# Replacements in a minibinder against an Acinetobacter Arc-like protein

The target is an Arc-like DNA binding domain-containing protein from Acinetobacter.

Target sequence: MGKHLGVAYNLRLPPELKDKIAESAKELNRSMNADIVARLEQSFAIEEANKEGRFIATADSQAILTNSLNNVLSKLISNLLDEGVDPKALAKASEAMSKKSDES

Starting binder sequence: SSDSKEKANRKIRAVIAVLEGLIELLRNLIDQLKDDREEAAKDGDDEEAEAQIRTISNYIKTLKSNIEKFEVFIEFLIEEIEENEND

Predicted complex (target, then binder):
Amino acid sequence: MGKHLGVAYNLRLPPELKDKIAESAKELNRSMNADIVARLEQSFAIEEANKEGRFIATADSQAILTNSLNNVLSKLISNLLDEGVDPKALAKASEAMSKKSDES
Amino acid sequence: SSDSKEKANRKIRAVIAVLEGLIELLRNLIDQLKDDREEAAKDGDDEEAEAQIRTISNYIKTLKSNIEKFEVFIEFLIEEIEENEND
């Protein structure tokens, strides 16, 4: 038995959201319809994974996690500064962390 | 070795412990993502499966980059502890 074919539905989108989806679809090399379907499927998959304590990798969850990790790192550095750790040592560490990503 | 340097070293060690915990969490997530990628590969030829594999692979690459960043930070924090202990 083949895969189930989609059911047509007229979807009204706020103009700004339509523009975001068009940009997202272009970046991901897929049609707007495919982008919308993938995002809705991911939303339900994330809901089910959350009930099970499982993580689902998406472009959105990657950006959120990266942002959260950067925020945690910034707070840890700030705490060390407040406790009197040498600012020059922390600046060297910050520079070294940036250079790792640049292959220098 | 003054009292202020010992207080700073305790805080530095606390930060190292937090970073090590984050690294372990990220490594566990990478392991889960590798399993997810293996499952996606079983569907093989499908354009959707290839896109999913690419998405998971990019995620793993980003997590490994963050782990390396934290490991570099830990190395510098250990050097700071050693400098404080030598004074």

All structures and binding changes described here are computed predictions, not laboratory measurements.

## Helix 2 and the target's Leu69

Round 1 made the replacement N66F in the binder's second helix, where Asn66 lay against the target's Leu69. Predicted affinity was higher, and this design became the running best. Phe66 kept that contact and also reached the target's Thr66 and Asn70, so the larger, nonpolar ring probably covered more of the target helix.

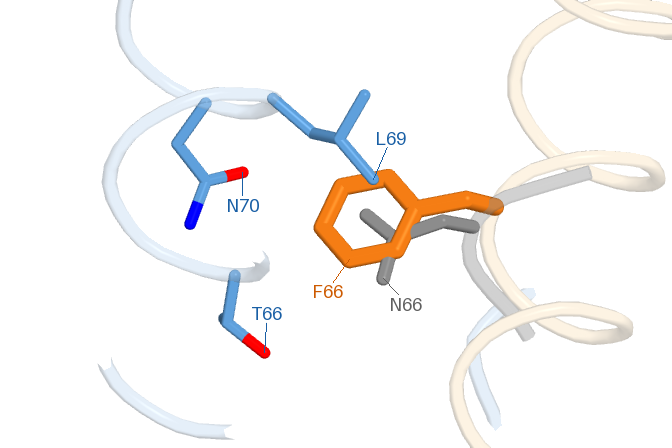
N66F beside the target's Thr66, Leu69 and Asn70, with the old side chain gray, the new one orange and target residues blue. Throughout, dashed lines are the polar contacts of just the one model drawn; the description keeps to bonds found in a majority of the models.

Round 2 combined F70V and E80Y. The binder's Phe70 had touched the target's Leu69, and Glu80 its Val85. The pair came out behind in the prediction and was dropped. Tyr80 added contacts with the target's Asp86 and Ala89, including a backbone hydrogen bond, but Val70 had no lasting partner and Phe66 lost its newly gained contacts. Shrinking residue 70 may have cost more than the tyrosine supplied.

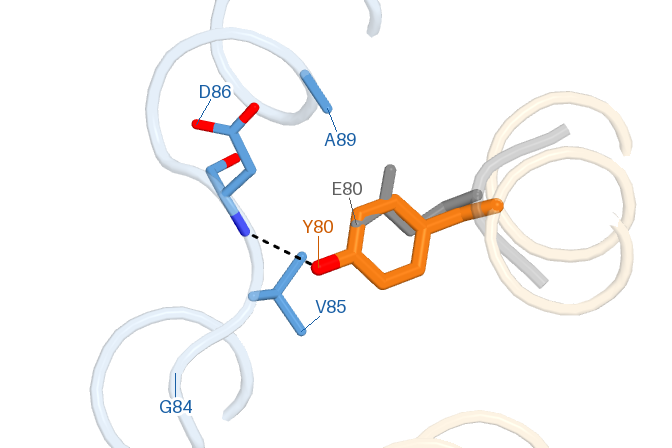
E80Y with the target's Val85, Asp86 and Ala89.

## The contacts with Val85 and Phe55

Round 3 brought together I12L, V15I, Y59W and K69R. On the target, Ile12 had contacted Val85; Val15, Leu76 and Leu80; Tyr59, a patch from Phe55 to Leu65; and Lys69, Met97 and Ser101. Predicted binding was greatly reduced, and none was kept. Leu12 left Val85 and only grazed Leu80, while the other three largely retained their partners. The lost contact may matter, but no single replacement can be blamed.

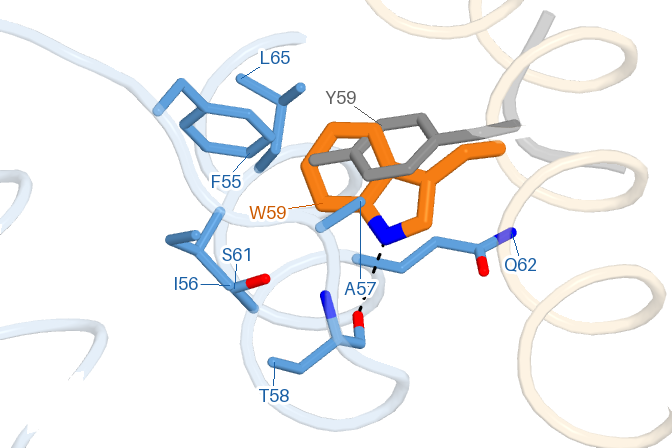
Y59W with the target's Phe55, Ala57, Thr58, Ser61, Gln62 and Leu65.

Round 4 tested I12Q alone, at the binder residue resting on the target's Val85. It was predicted to diminish binding and was set aside. Gln12 still reached Val85, and the binder's Lys7 gained a salt bridge to the target's Glu83. A polar amide is presumably a poorer partner for valine than isoleucine is.

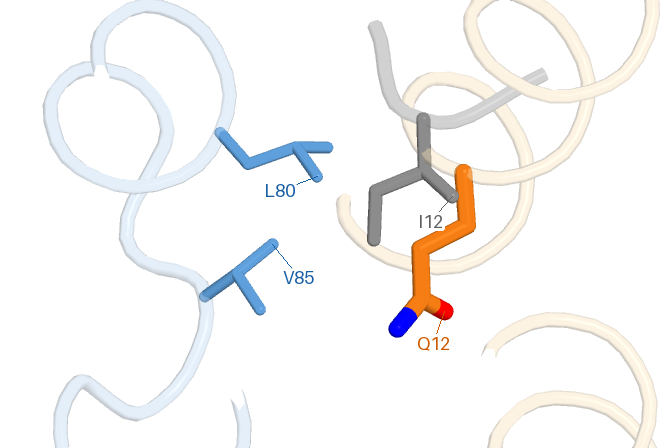
I12Q near the target's Leu80 and Val85.

## The middle of helix 2

In round 5, S65G accompanied K69E. The binder's Ser65 had hydrogen-bonded to the backbone of the target's Ser101, while Lys69 touched Met97 and Ser101. Predicted affinity was lower, so the running best stood. Glu69 kept both partners and hydrogen-bonded to Ser101, but Gly65 made no stable contact. Glycine also tends to destabilize helices, which may have contributed.

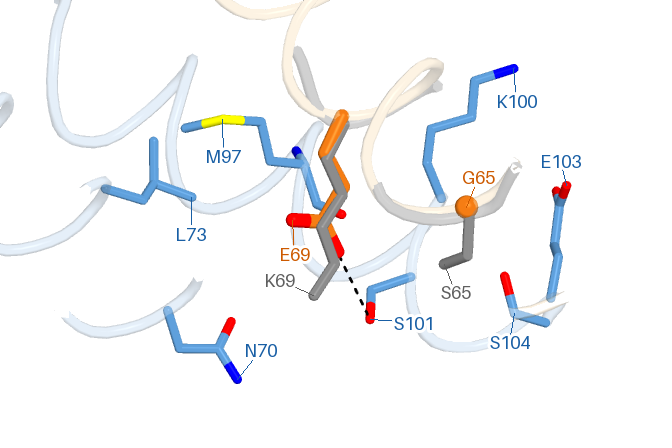
K69E and S65G near the target's Met97, Lys100 and Ser101.

Round 6 paired L19M, at a contact with the target's Leu76, with F66Y, at the ring lying on its Thr66, Leu69 and Asn70. Predicted binding was reduced, and both were discarded. Each new residue kept its neighbors, and Tyr66 even added a hydrogen bond to Asn70. The contacts do not explain the decline.

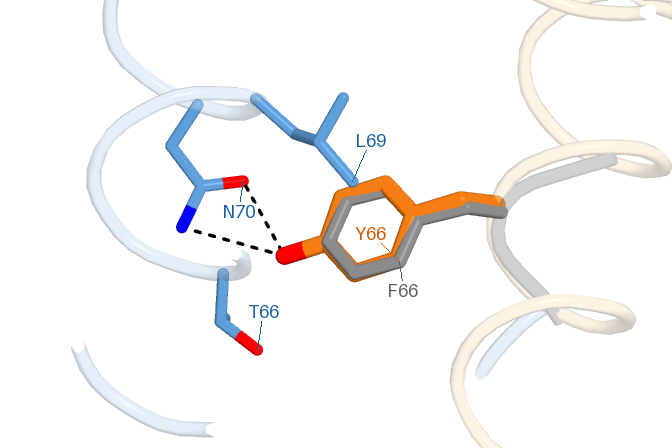
F66Y against the target's Thr66, Leu69 and Asn70.

Round 7 introduced K69V and F76N. Lys69 had met the target's Met97 and Ser101, and Phe76 its Lys92, Ala93 and Ala96. This variant fell far behind in the prediction and was abandoned. It could not be placed reliably on the target, so its contacts are unknown. Shortening both side chains may have removed too much packing.

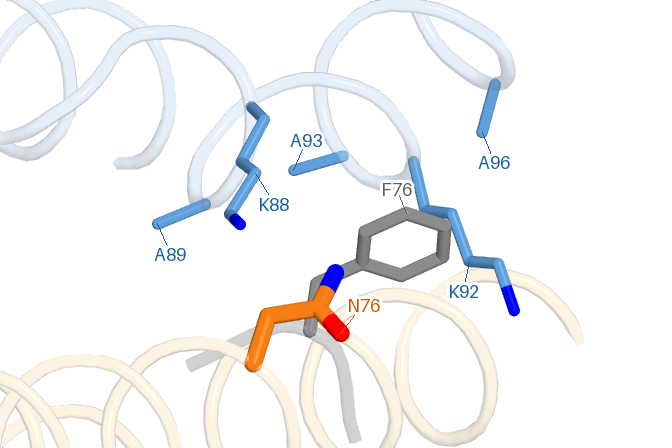
F76N near the target's Lys92, Ala93 and Ala96.

## Around the target's Glu83, Met97 and Lys92

Round 8 made K7H and E47P. The binder's Lys7 had only brushed the target's Glu83, and Glu47 had no persistent target contact. Together they were predicted to boost binding, and both entered the running best. His7 hydrogen-bonded to Glu83, while Pro47 stayed out of the interface. The new bond is a plausible cause, although an effect of proline on the binder's fold cannot be excluded.

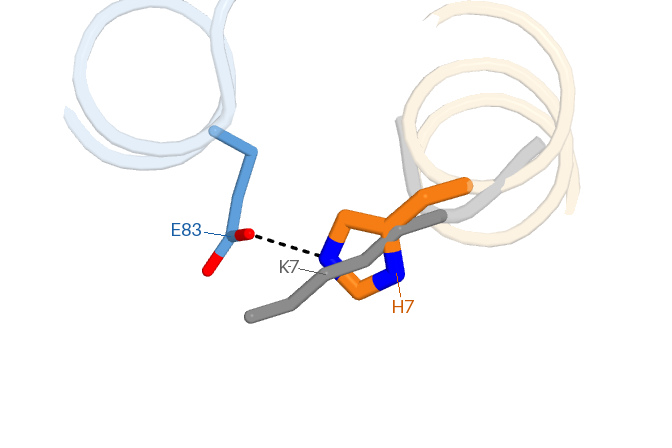
K7H beside the target's Glu83.

Round 9 tried F73Y, on a binder ring nestled among the target's Leu73, Ile77, Ala93 and Met97. Predicted affinity was much lower, and Phe73 stayed. No trustworthy binding arrangement emerged. Since the only addition was a hydroxyl, this nonpolar pocket probably lacks the room or the hydrogen-bonding partner it needs.

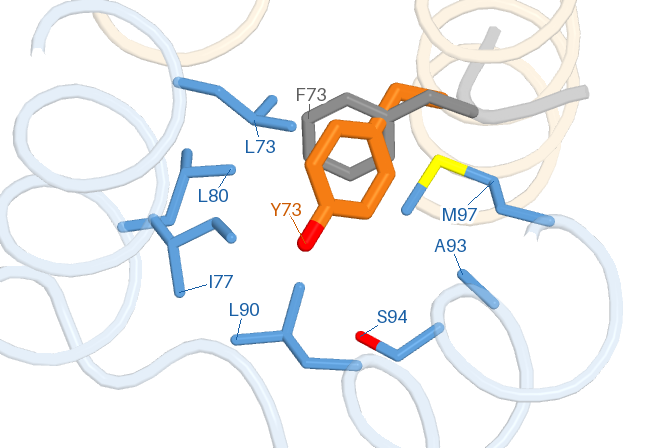
F73Y among the target's Leu73, Ile77, Leu90, Ala93 and Met97.

Round 10 joined E68D to F76E. Glu68 had made marginal contact with the target's Lys100, and Phe76 lay across its Lys92, Ala93 and Ala96. Predicted binding was improved, giving a new running best. Asp68 settled against Lys100. Glu76 retained the ring's partners and formed a salt bridge with Lys92, as did the binder's Glu79. Negative charge seems to suit this lysine-bearing edge, though neither replacement was tested alone.

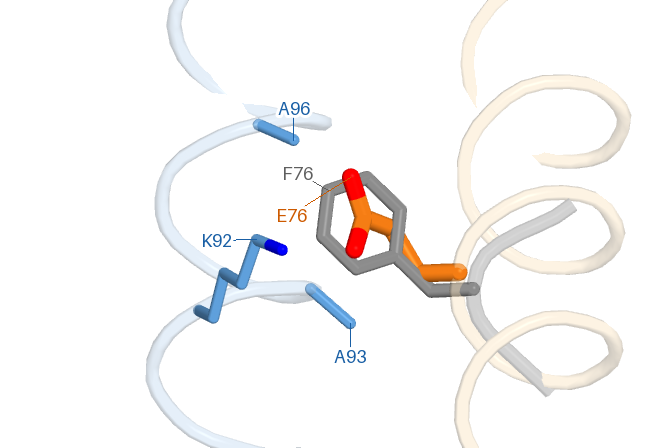
F76E with the target's Lys92, Ala93 and Ala96.

## Flanking contacts and the hydrophobic center

Round 11 comprised I12Q, D36Q, L63A and S65N. Ile12 had touched the target's Val85, Asp36 formed a salt bridge with its Arg54, and Leu63 and Ser65 skimmed its Leu65 and Ser101, respectively. The set was predicted to diminish binding sharply and was rejected. The complex was too uncertain to interpret. I12Q had already been unfavorable alone, and removing the charge pair may have compounded that.

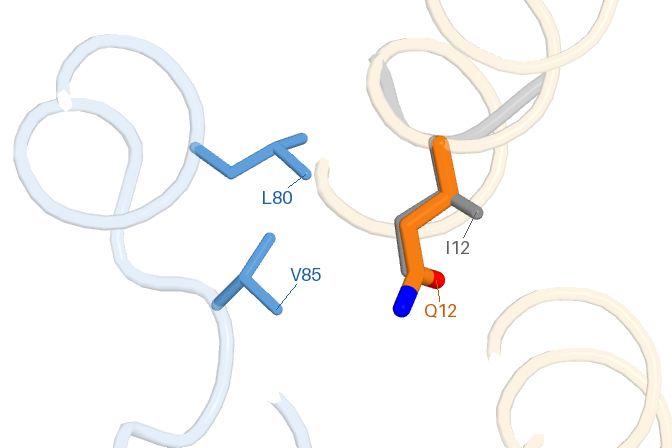
I12Q beside the target's Leu80 and Val85.

In round 12, I12V changed the same contact with the target's Val85, and E79I changed a salt-bridge partner of its Lys92. Predicted affinity was lower, and neither was retained. Val12 still touched Val85, whereas Ile79 had no regular partner. The missing salt bridge is a likely contributor, though the smaller valine may also have packed less well.

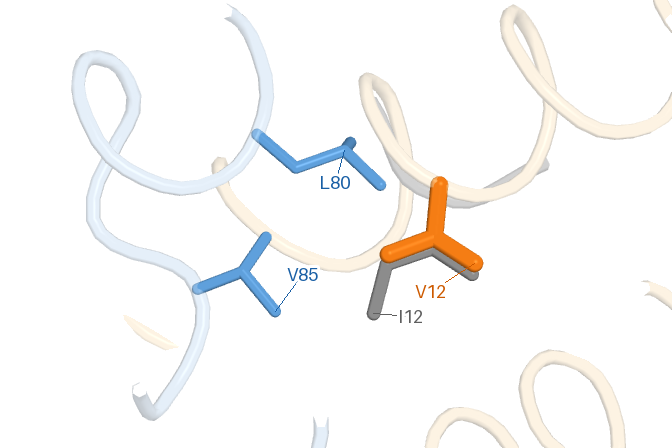
I12V near the target's Leu80 and Val85.

Round 13 combined Q52E and F70K. Gln52 had scarcely reached the target's Ala57, while Phe70 rested on its Leu69 and Leu73. The variant came out far behind in the prediction, with no dependable position on the target, and was dropped. Putting a charged lysine against leucines is the more probable cause.

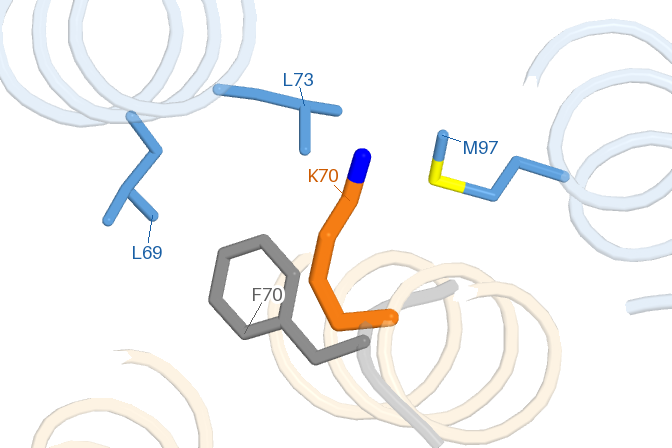
F70K, laid onto the earlier design's pose, with the target's Leu69, Leu73 and Met97.

## The surfaces facing Ser101, Lys92 and Leu73

Round 14 tested K69M alone, where the binder's lysine contacted the target's Met97 and Ser101. Predicted binding was strongly reduced, leaving the running best as it was. Met69 touched only Met97, and the binder's Phe70 lost the target's Leu69. In this sequence, methionine apparently loosened the neighboring packing.

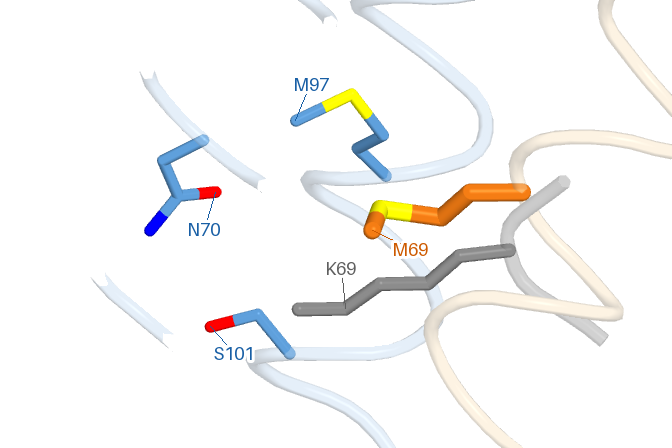
K69M with the target's Asn70, Met97 and Ser101.

Round 15 made L22T, D36L, T55S and E76D. On the target, Leu22 had grazed Val72, Thr55 touched Thr58, and Asp36 and Glu76 formed salt bridges with Arg54 and Lys92, respectively. Predicted affinity was far lower, and all were discarded. No convincing complex was obtained. Leucine cannot pair with arginine's charge, and aspartate may be too short at position 76, but these effects cannot be separated.

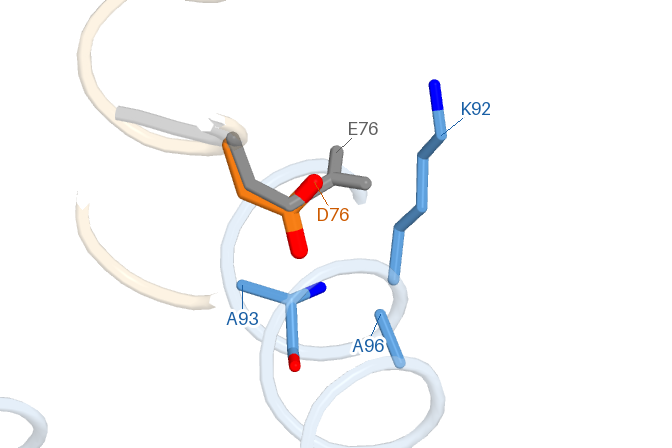
E76D, laid onto the earlier design's pose, with the target's Lys92, Ala93 and Ala96.

Round 16 grouped K11A, Y59F, S65K and K69M. Lys11 had touched the target's Glu83, and Tyr59 covered the patch from Phe55 to Leu65, hydrogen-bonding to the Ser61 backbone. Ser65 lay just within reach of the target's Ser101, and Lys69 contacted Met97 and Ser101. The group came out ahead in the prediction and became the running best.

Ala11 still met Glu83, and Phe59 kept the target's Phe55, Gln62 and Leu65 without the hydrogen bond. Lys65 reached the target's Ser104, and this time Met69 held both Met97 and Ser101. Methionine's effect thus seems to depend on the surrounding sequence. Lys65 may have compensated for the charge removed at 69, but that pairing was not isolated.

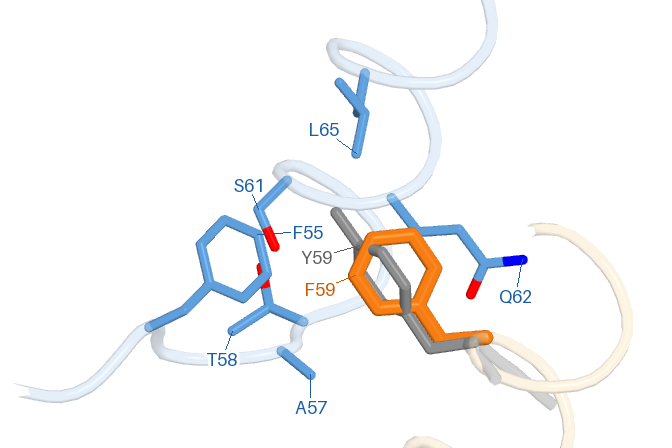
Y59F with the target's Phe55, Ser61, Gln62 and Leu65.

Round 17 applied K65R, F70I, F73L and E80D. On the target, Lys65 had touched Ser104; Phe70, Leu69 and Leu73; and Phe73, its pocket around Ile77. Glu80 lay on Ala89, close to the like-charged Asp86. Predicted binding was greatly reduced, and the set was not kept. Ile70 retained only the target's Leu73, the binder's Leu73 only Met97, and Arg65 and Asp80 made faint contacts. The smaller aliphatic side chains probably underfilled the space the rings had occupied.

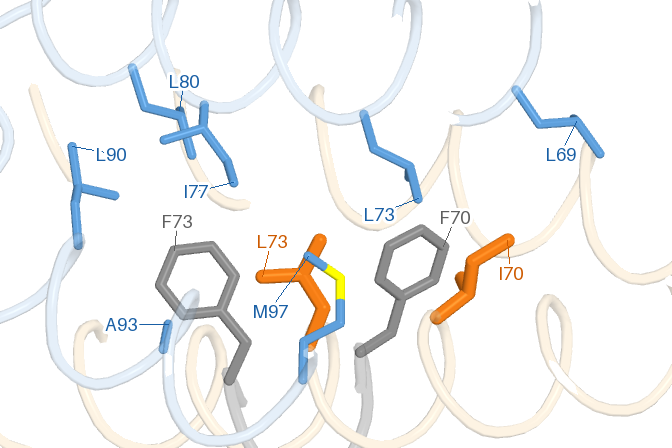
F73L and F70I with the target's Leu69, Leu73, Ile77, Ala93 and Met97.

## What the target wants from a binder

The best design overall came from round 16 and carried K7H, K11A, E47P, Y59F, S65K, N66F, E68D, K69M and F76E. Its predicted affinity was much higher than that of the start, and its interface was modelled with confidence.

Final binder sequence: SSDSKEHANRAIRAVIAVLEGLIELLRNLIDQLKDDREEAAKDGDDPEAEAQIRTISNFIKTLKKFIDMFEVFIEELIEEIEENEND

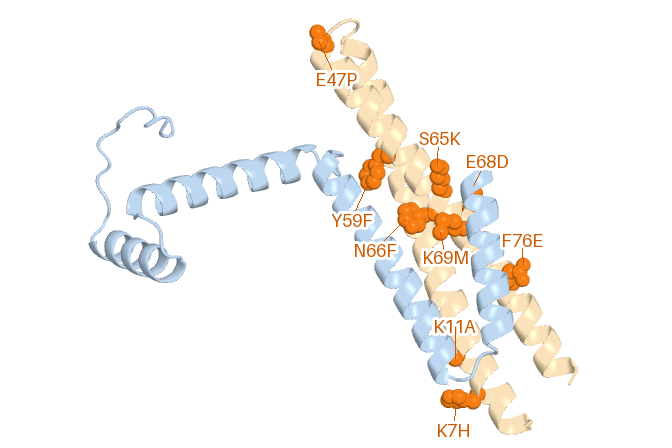
The whole final complex, with the target pale blue, the binder pale orange and side chains that differ from the start as orange spheres.

The predictions favor a center of phenylalanines at binder positions 66, 70 and 73, covering the target's Leu69, Leu73, Ile77 and Met97, with Phe59 against its Phe55 and Leu65. On helix 1, they favor nonpolar packing: Ile12 on the target's Val85, and Val15, Val18 and Leu19 around its Leu76.

At the edges, the favored designs offered complementary polar groups: His7 for the target's Glu83, Asp68 beside its Lys100, and Glu76 and Glu79 for its Lys92. Position 69 needs a long side chain toward the target's Met97 and Ser101, with methionine favored only alongside the other replacements of round 16.

The predictions argue against a hydroxyl on the ring at 73 or glutamine at 12. With less certainty, since these came in combinations, they also discourage smaller or charged residues in the aromatic center and removal of the acids at binder positions 36 and 79.